The target is the methylmalonyl-CoA carboxyltransferase 1.3S subunit from Rothia.

Target sequence: MPQNSNSPQHPNEHTLHSNQDDLGPTIVCAPFAGYLTLLVGQGEHVDAGQKLAIVEALKVETLVTARTHGRVGRITHTDGSYVTGGQLLLTIVPE

Starting nanobody, numbered sequentially along the chain: QVQLQESGGGLVQAGGSLRLSCAASGFISSIYRTGWYRQAPGKEREFVAAIADDGSTNYADSVKGRFTISRDNAKNTVYLQMNSLKPEDTAVYYCAANVEIRGRLGKYWGQGTQVTVSS

This is the structural model for those sequences.
Amino acid sequence: MPQNSNSPQHPNEHTLHSNQDDLGPTIVCAPFAGYLTLLVGQGEHVDAGQKLAIVEALKVETLVTARTHGRVGRITHTDGSYVTGGQLLLTIVPE
Amino acid sequence: QVQLQESGGGLVQAGGSLRLSCAASGFISSIYRTGWYRQAPGKEREFVAAIADDGSTNYADSVKGRFTISRDNAKNTVYLQMNSLKPEDTAVYYCAANVEIRGRLGKYWGQGTQVTVSS
Repeated sequence: MPQNSNSPQHPNEHTLHSNQDDLGPTIVCAPFAGYLTLLVGQGEHVDAGQKLAIVEALKVETLVTARTHGRVGRITHTDGSYVTGGQLLLTIVPE
Repeated sequence: QVQLQESGGGLVQAGGSLRLSCAASGFISSIYRTGWYRQAPGKEREFVAAIADDGSTNYADSVKGRFTISRDNAKNTVYLQMNSLKPEDTAVYYCAANVEIRGRLGKYWGQGTQVTVSS
């Protein structure tokens, strides 16, 4: 049955009690093991694509960038520390 | 390769103002972002403010409206104007520069300057 697609009807918001767009912090993890250099600080606003950290293994460096905009939340390692692949580095909290 | 020297710290009464300076030397053209961080005794270092090449600024929520970061390119100096200071602003303030040299990224820190806000 075709419907009139020109009608500006909004769904009833009563069924949207869950905060679907607020799924909590975005997790940022080390891509592999290496030494960490943090390029941002806790509480800093970041945009998608912003440089967050460097992980350096031997003479190979990989830049870690933000996939989302937000504010840097918990940073779980100190600058210069050794991290392992997949290890949580920081979170990005939605604003 | 980049040296940073903070200055302008000191003792100030609550409600007062200070201006911190971060003078850069060395490969200063490699700097693409300069930031201020602070660390109170027994606490983790936290972000305060940053300014990027394009002039965009970034502030921690706790300092918005009270602190202003700015840059004087002729002097290779970044400033942090701190107004309406509170005792909880007491910390060592550090300047840090994010750099890129021949495609390699890095970060340099200053030695820090003490800010003490008395009630």

All structures and effects on binding described here come from computational prediction, not from experiments.

## Mutant 1: N58S

The mutation N58S in CDR2 reduces predicted binding relative to the starting nanobody, which remains the template, the best design so far. Binder Asn58 rests against target Glu44 and His45 and hydrogen-bonds to the His45 backbone. Serine is also polar but has a shorter reach. The mutant has no reliable bound structure, so whether reach is the problem cannot be judged.

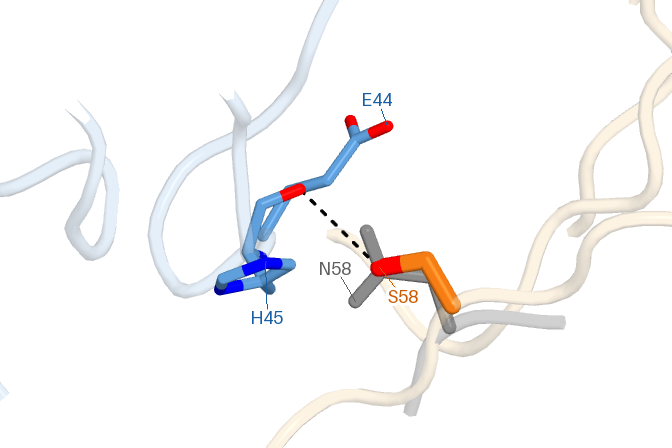
N58S beside target Glu44 and His45, with the old side chain in gray, the new one in orange and target residues in blue. These views use one predicted model apiece and draw its polar contacts as dashes; the text goes by what most predictions agree on, which may be fewer bonds.

## Mutant 2: N98I

With N98I in CDR3, predicted binding is reduced. The template's Asn98 lies against target Leu39 and hydrogen-bonds to its backbone. Isoleucine has no polar side-chain group and branches close to the main chain. Either property might matter, but the mutant's placement is too uncertain to show which.

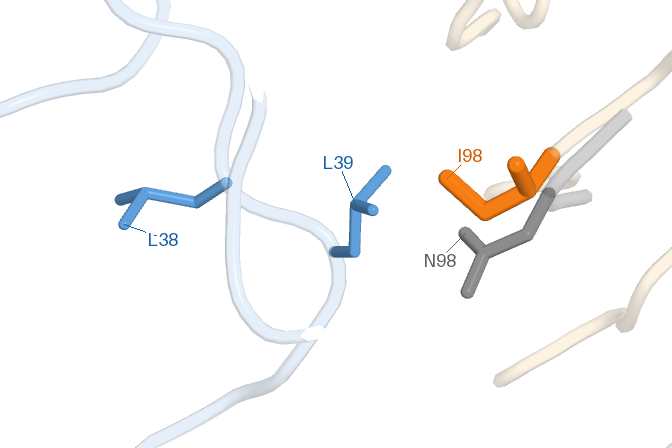
N98I with target Leu38 and Leu39.

## Mutant 3: N98Y/L105V

Combining N98Y and L105V greatly reduces predicted binding. Binder Leu105, also in CDR3, sits on a largely nonpolar patch formed by target Lys51, Ile54 and Leu63. Valine shortens this side chain, while tyrosine puts a large ring where Asn98 meets target Leu39. No dependable complex emerges, and the two effects cannot be separated.

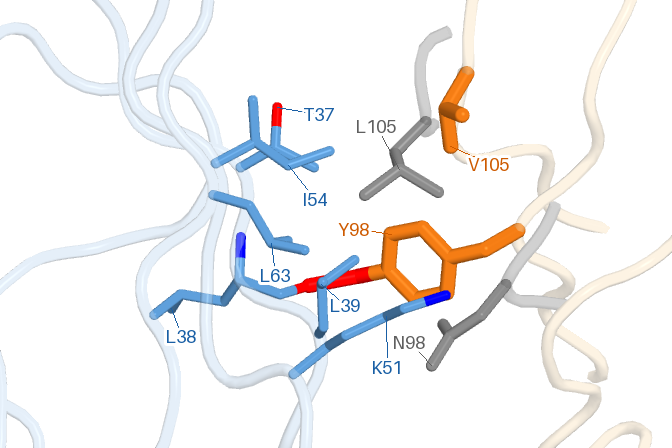
N98Y/L105V among target Thr37, Leu38, Leu39, Lys51, Ile54 and Leu63.

## Mutant 4: Y32S/N98S

For Y32S/N98S, predicted binding is sharply reduced. In the template, Tyr32 of CDR1 leans on target Lys51, and Asn98 on target Leu39. Serine offers less surface at both positions, so lost packing is a possible cause, although the new contacts cannot be read with confidence.

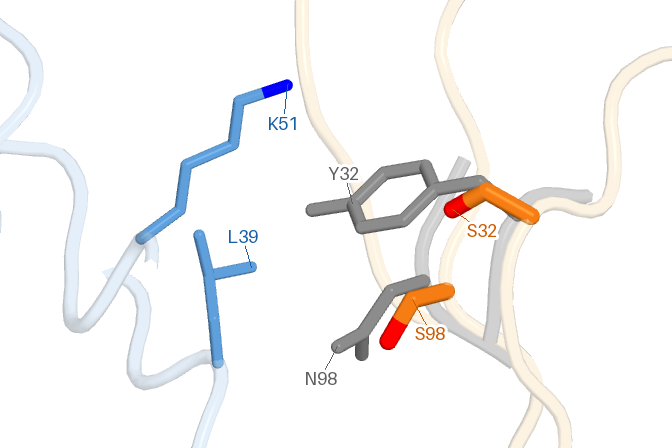
Y32S/N98S near target Leu39 and Lys51.

## Mutant 5: Y32F/N98D

The pair Y32F/N98D strongly reduces predicted binding. Phenylalanine retains the ring that meets target Lys51, and aspartate is about the size of asparagine, yet the nanobody finds no convincing position. Aspartate brings a negative charge and cannot donate a side-chain hydrogen bond, which may suit the backbone of target Leu39 poorly. The missing tyrosine hydroxyl could also contribute.

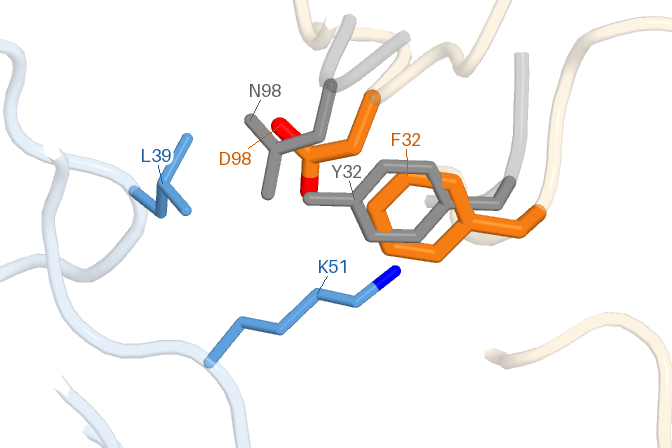
Y32F/N98D with target Leu39 and Lys51.

## Mutant 6: N98F/L105Y

N98F/L105Y leaves predicted binding essentially unchanged, and the template stays. Binder Phe98 still touches target Leu39 but lacks the backbone hydrogen bond, while Tyr105 covers target Lys51, Ile54 and Leu63 as leucine does. The hydrogen bond is therefore dispensable in this combination, perhaps because the aromatic surfaces compensate.

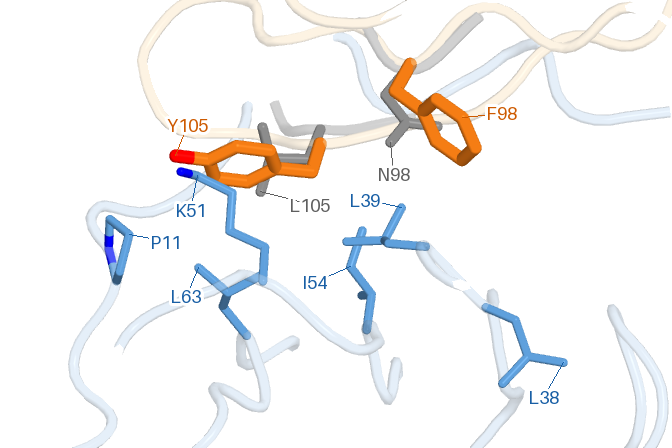
N98F/L105Y, with the old binder superimposed on the new pose, near target Pro11, Leu38, Leu39, Lys51, Ile54 and Leu63.

## Mutant 7: N58D/L105V

After N58D/L105V, predicted binding is about the same. Binder Asp58 stays against target Glu44 but exchanges the His45 contacts for a salt bridge to target Arg71, which loses its bridge to binder Asp61. Val105 keeps leucine's partners and adds target Leu39, and binder Glu100 gains a salt bridge to target Lys51. Gains and losses appear to cancel, and neither mutation is kept.

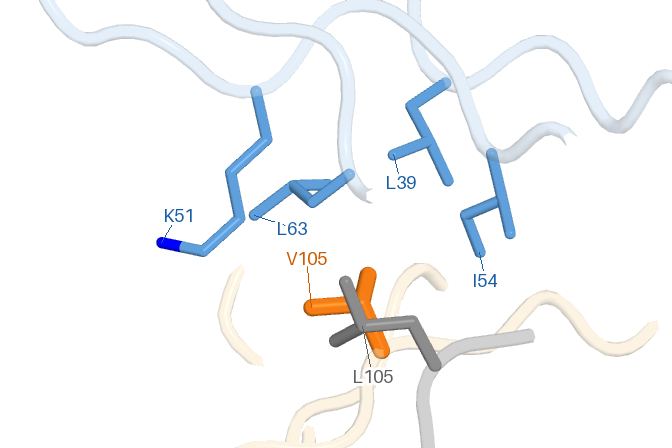
L105V beside target Leu39, Lys51, Ile54 and Leu63.

## Mutant 8: Y32E/R104D

Introducing Y32E/R104D makes no appreciable difference to predicted binding. Glu32 only grazes target Lys51, despite their opposite charges. In CDR3, Arg104 brushes target Glu56 and Glu61, whereas Asp104 puts a like charge near Glu61. Binder Leu105 also gains target Leu39 and loses Lys51 and Leu63. These mostly unfavorable changes do not explain the neutral result. The template is retained.

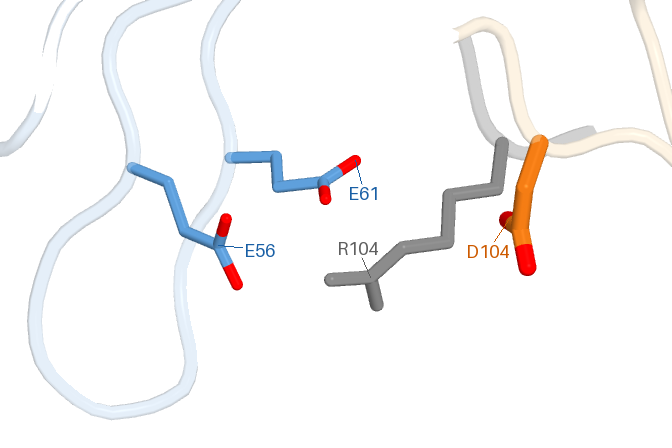
R104D near target Glu56 and Glu61.

## Mutant 9: K107H

K107H in CDR3 greatly reduces predicted binding. Binder Lys107 lies along target Thr37 and hydrogen-bonds to the backbone of Leu38. Histidine is shorter, less flexible and mostly uncharged, so it may be unable to stand in for lysine here. The mutant yields no trustworthy complex in which to check this.

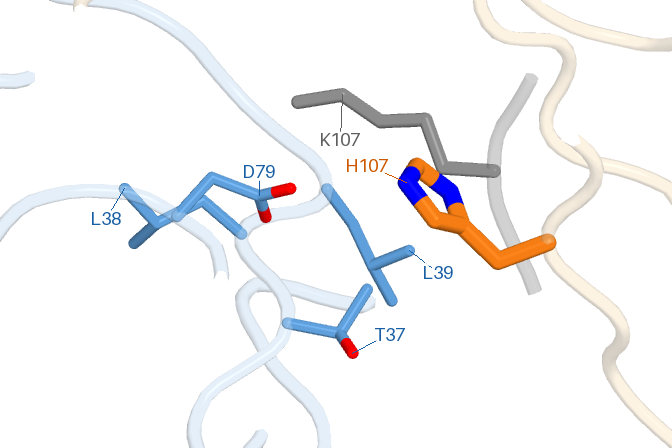
K107H with target Thr37, Leu38, Leu39 and Asp79.

## Mutant 10: S29A

With S29A in CDR1, predicted binding is improved, and this mutant becomes the template. Neither Ser29 nor Ala29 touches the target consistently, so direct contacts do not account for the gain. An effect on the loop's preferred shape is one possibility.

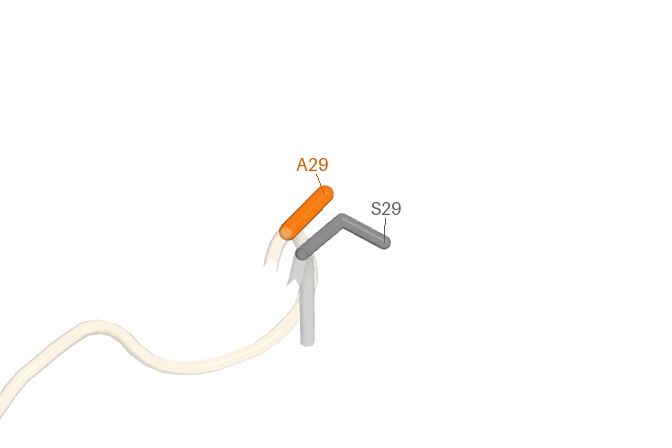
S29A, with no target residue close enough to be drawn.

## Mutant 11: R104T/G106Y

On the new template, R104T/G106Y sharply reduces predicted binding. Here binder Arg104 forms a salt bridge with target Glu61, and Gly106 just reaches target Ile54. Threonine removes the charge, and tyrosine may alter the CDR3 conformation. The mutant cannot be placed reliably, and since mutant 8 tolerates losing Arg104, the lost charge is not a sure explanation.

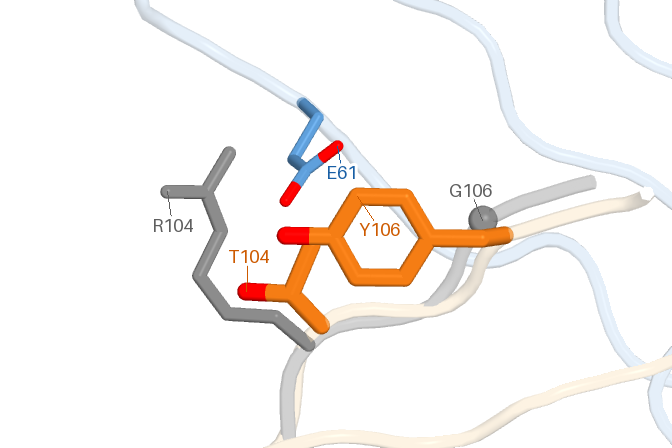
R104T/G106Y with target Glu61.

## Mutant 12: N98L

The single mutation N98L strongly reduces predicted binding and leaves no well-defined complex. Leucine resembles asparagine in shape but lacks the amide suited to hydrogen bonding with the backbone of target Leu39. Together with N98I, this suggests that an aliphatic side chain is a poor substitute. Only phenylalanine, accompanied by L105Y, has been tolerated.

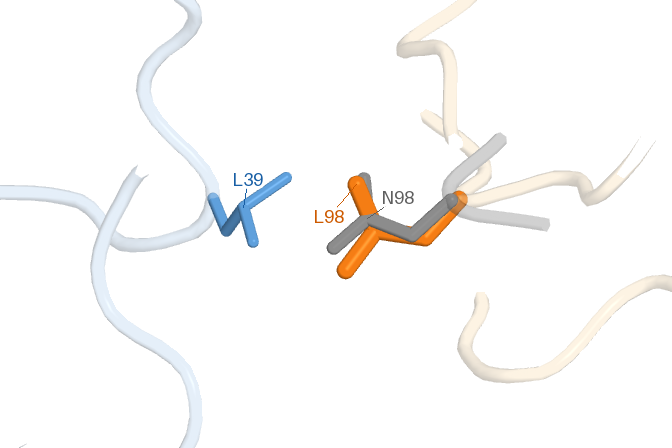
N98L beside target Leu39.

## Mutant 13: R33Y/L105F

When R33Y and L105F are made together, predicted binding is greatly reduced. Arg33 in CDR1 forms a salt bridge with target Glu44 and a hydrogen bond to the backbone of target Leu39, a combination tyrosine cannot supply. Because position 105 accepts a ring in mutant 6, R33Y is the likelier cause, but it is not tested alone and the new contacts are uncertain.

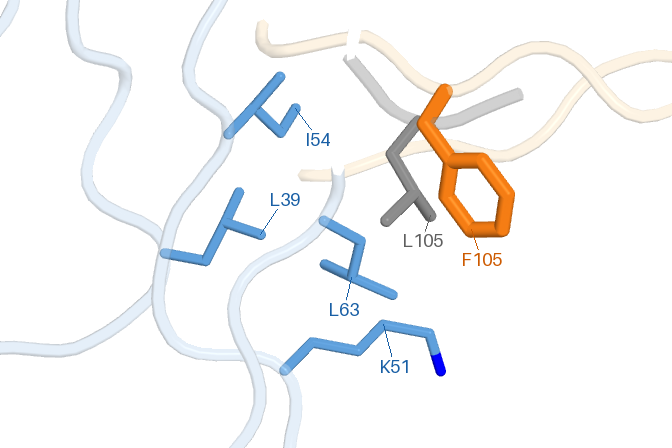
L105F, with the mutant superimposed on the template's pose, near target Leu39, Lys51, Ile54 and Leu63.

## Mutant 14: A52K/L105D

A52K/L105D greatly improves predicted binding, and both mutations enter the template. Ala52 in CDR2 has no lasting contact with the target, whereas the longer Lys52 forms a salt bridge with target Asp47 and a hydrogen bond to Gln50. Binder Asp105 preserves the packing against target Lys51, Ile54 and Leu63 and adds a salt bridge to Lys51. A lysine offers both a nonpolar stem and a charged tip, and leucine can exploit only the stem. Each mutation thus pairs with an opposite charge, a plausible basis for the gain, though their separate shares are unknown.

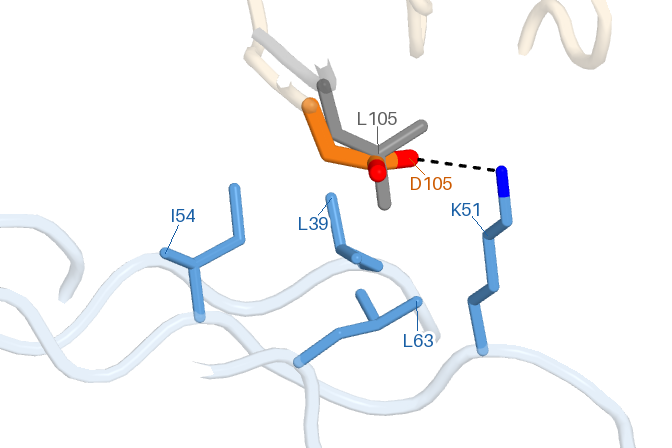
L105D among target Leu39, Lys51, Ile54 and Leu63.

## Mutant 15: N58L/D105M

With N58L/D105M, predicted binding is sharply reduced. Both mutations replace polar groups with nonpolar ones. Methionine cannot keep the salt bridge to target Lys51, and the leucine side chain cannot hydrogen-bond to the backbone of target His45. Either loss may contribute, but no credible bound structure is available to confirm it.

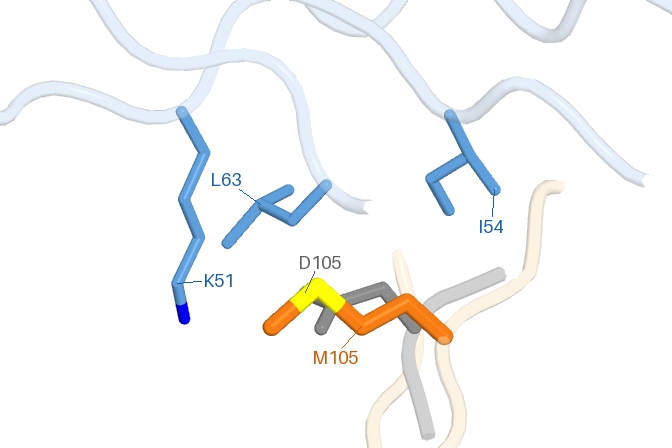
D105M beside target Lys51, Ile54 and Leu63.

## Mutant 16: G106A

Adding a methyl group through G106A strongly reduces predicted binding. Binder Gly106 only skims target Leu39 and Ile54, and the mutant's position is unresolved, so contacts do not explain the loss. CDR3 may be sensitive to which residue occupies this point in the loop.

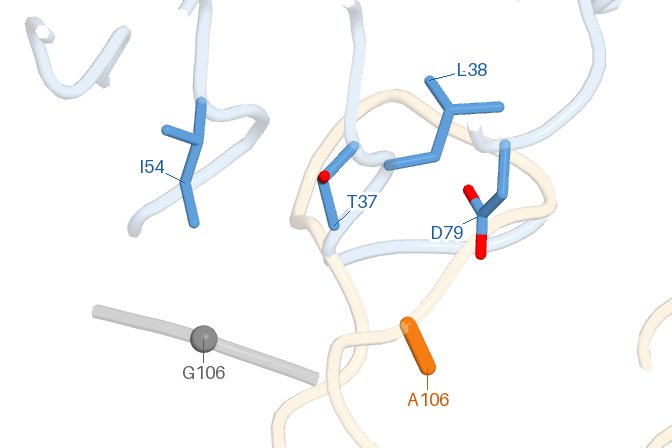
G106A, with the mutant superimposed on the template's pose, near target Thr37, Leu38, Ile54 and Asp79.

## Mutant 17: A50Y

For A50Y in CDR2, predicted binding is greatly reduced. Binder Ala50 lightly touches target Glu44, which is also engaged by binder Arg33, Phe47 and Asn58. A tyrosine ring may crowd this cluster, an inference from the template alone because the mutant has no reliable fit.

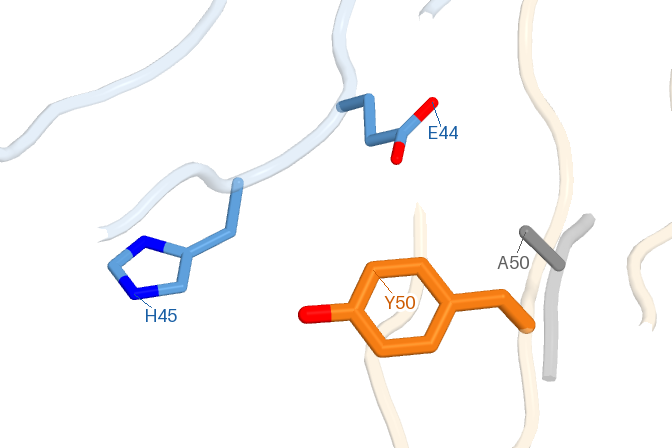
A50Y with target Glu44 and His45.

## Mutant 18: N58S/G106H

The combination N58S/G106H improves predicted binding and becomes the template. Like asparagine, Ser58 rests against target Glu44 and His45 and hydrogen-bonds to the His45 backbone. His106 retains glycine's faint contact with target Ile54 but not that with Leu39. These similar contacts leave the gain unexplained. N58S alone is unfavorable in the starting nanobody, so its effect seems to depend on context, and G106H is never tested separately.

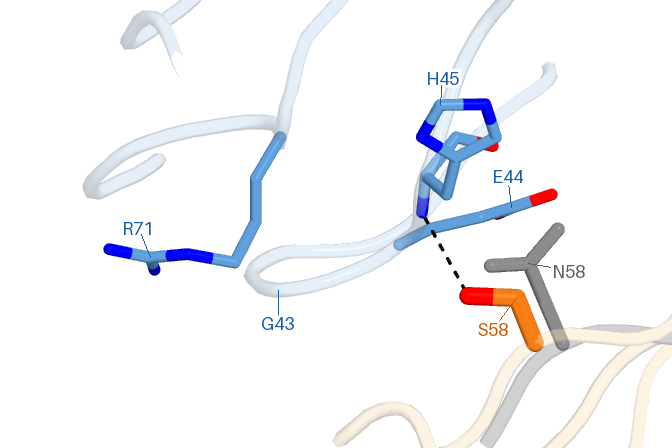
N58S near target Gly43, Glu44, His45 and Arg71.

## Mutant 19: Y59F

Y59F in CDR2 leaves predicted binding effectively unchanged and is not adopted. Binder Tyr59 grazes target Gly43, and Phe59 grazes both Gly43 and Arg71. The hydroxyl appears to contribute little at this edge of the interface.

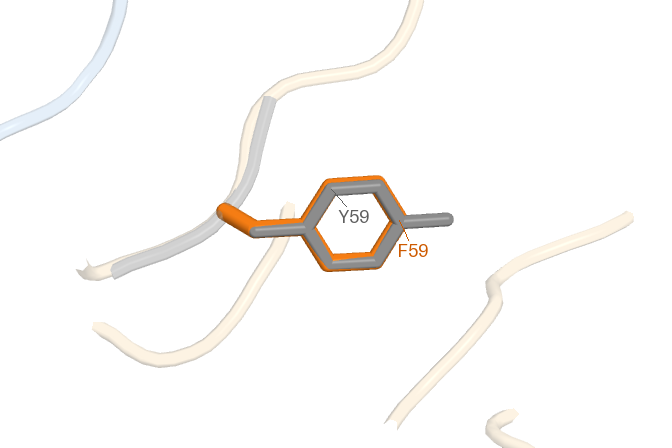
Y59F, with no target residue near enough to appear.

## What the predictions favor

The best design is mutant 18, which carries S29A/A52K/N58S/L105D/G106H and has greatly improved predicted binding over the starting nanobody.

Final sequence: QVQLQESGGGLVQAGGSLRLSCAASGFIASIYRTGWYRQAPGKEREFVAAIKDDGSTSYADSVKGRFTISRDNAKNTVYLQMNSLKPEDTAVYYCAANVEIRGRDHKYWGQGTQVTVSS

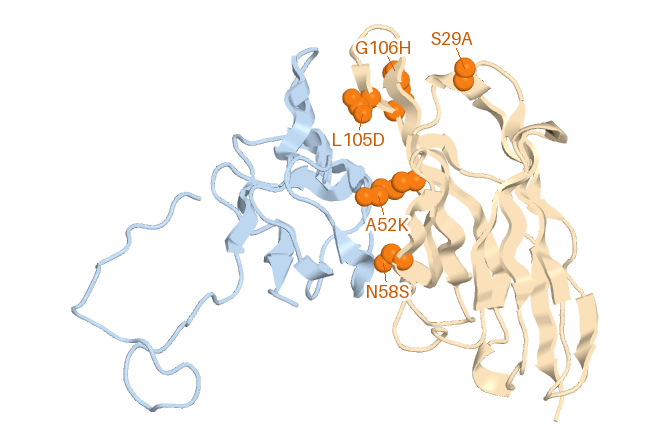
The final complex, with the target in pale blue, the binder in pale orange and side chains that differ from the start as orange spheres.

The predictions favor a binder that matches the target's surface charges. In the confidently modelled final interface, basic binder residues meet target acids: Arg33 with Glu44, Lys52 with Asp47, Arg104 with Glu61 and Lys107 with Asp79. Of these, Arg104 appears replaceable in at least one context. Acidic Glu100 and Asp105 pair with target Lys51, and Asp105 also covers target Ile54 and Leu63.

Hydrogen bonds to the target backbone are favored as well, from a small polar residue at binder position 58 to His45, from Arg33 and Asn98 to Leu39, and from Lys107 to Leu38. Binder aromatics complete the surface, with Tyr32 against target Lys51, Phe47 against Gly41 and Glu44, and Trp109 hydrogen-bonded to Asp79. Outside the interface, alanine is preferred to serine at position 29.

The predictions disfavor tyrosine at binder position 50, leucine or isoleucine at 98, alanine at 106 and histidine at 107, along with combinations that remove Arg33 or make both 58 and 105 nonpolar. Size alone is no guide at 106, where histidine is favored in the company of Ser58, so substitutions there are best judged together with the rest of the design.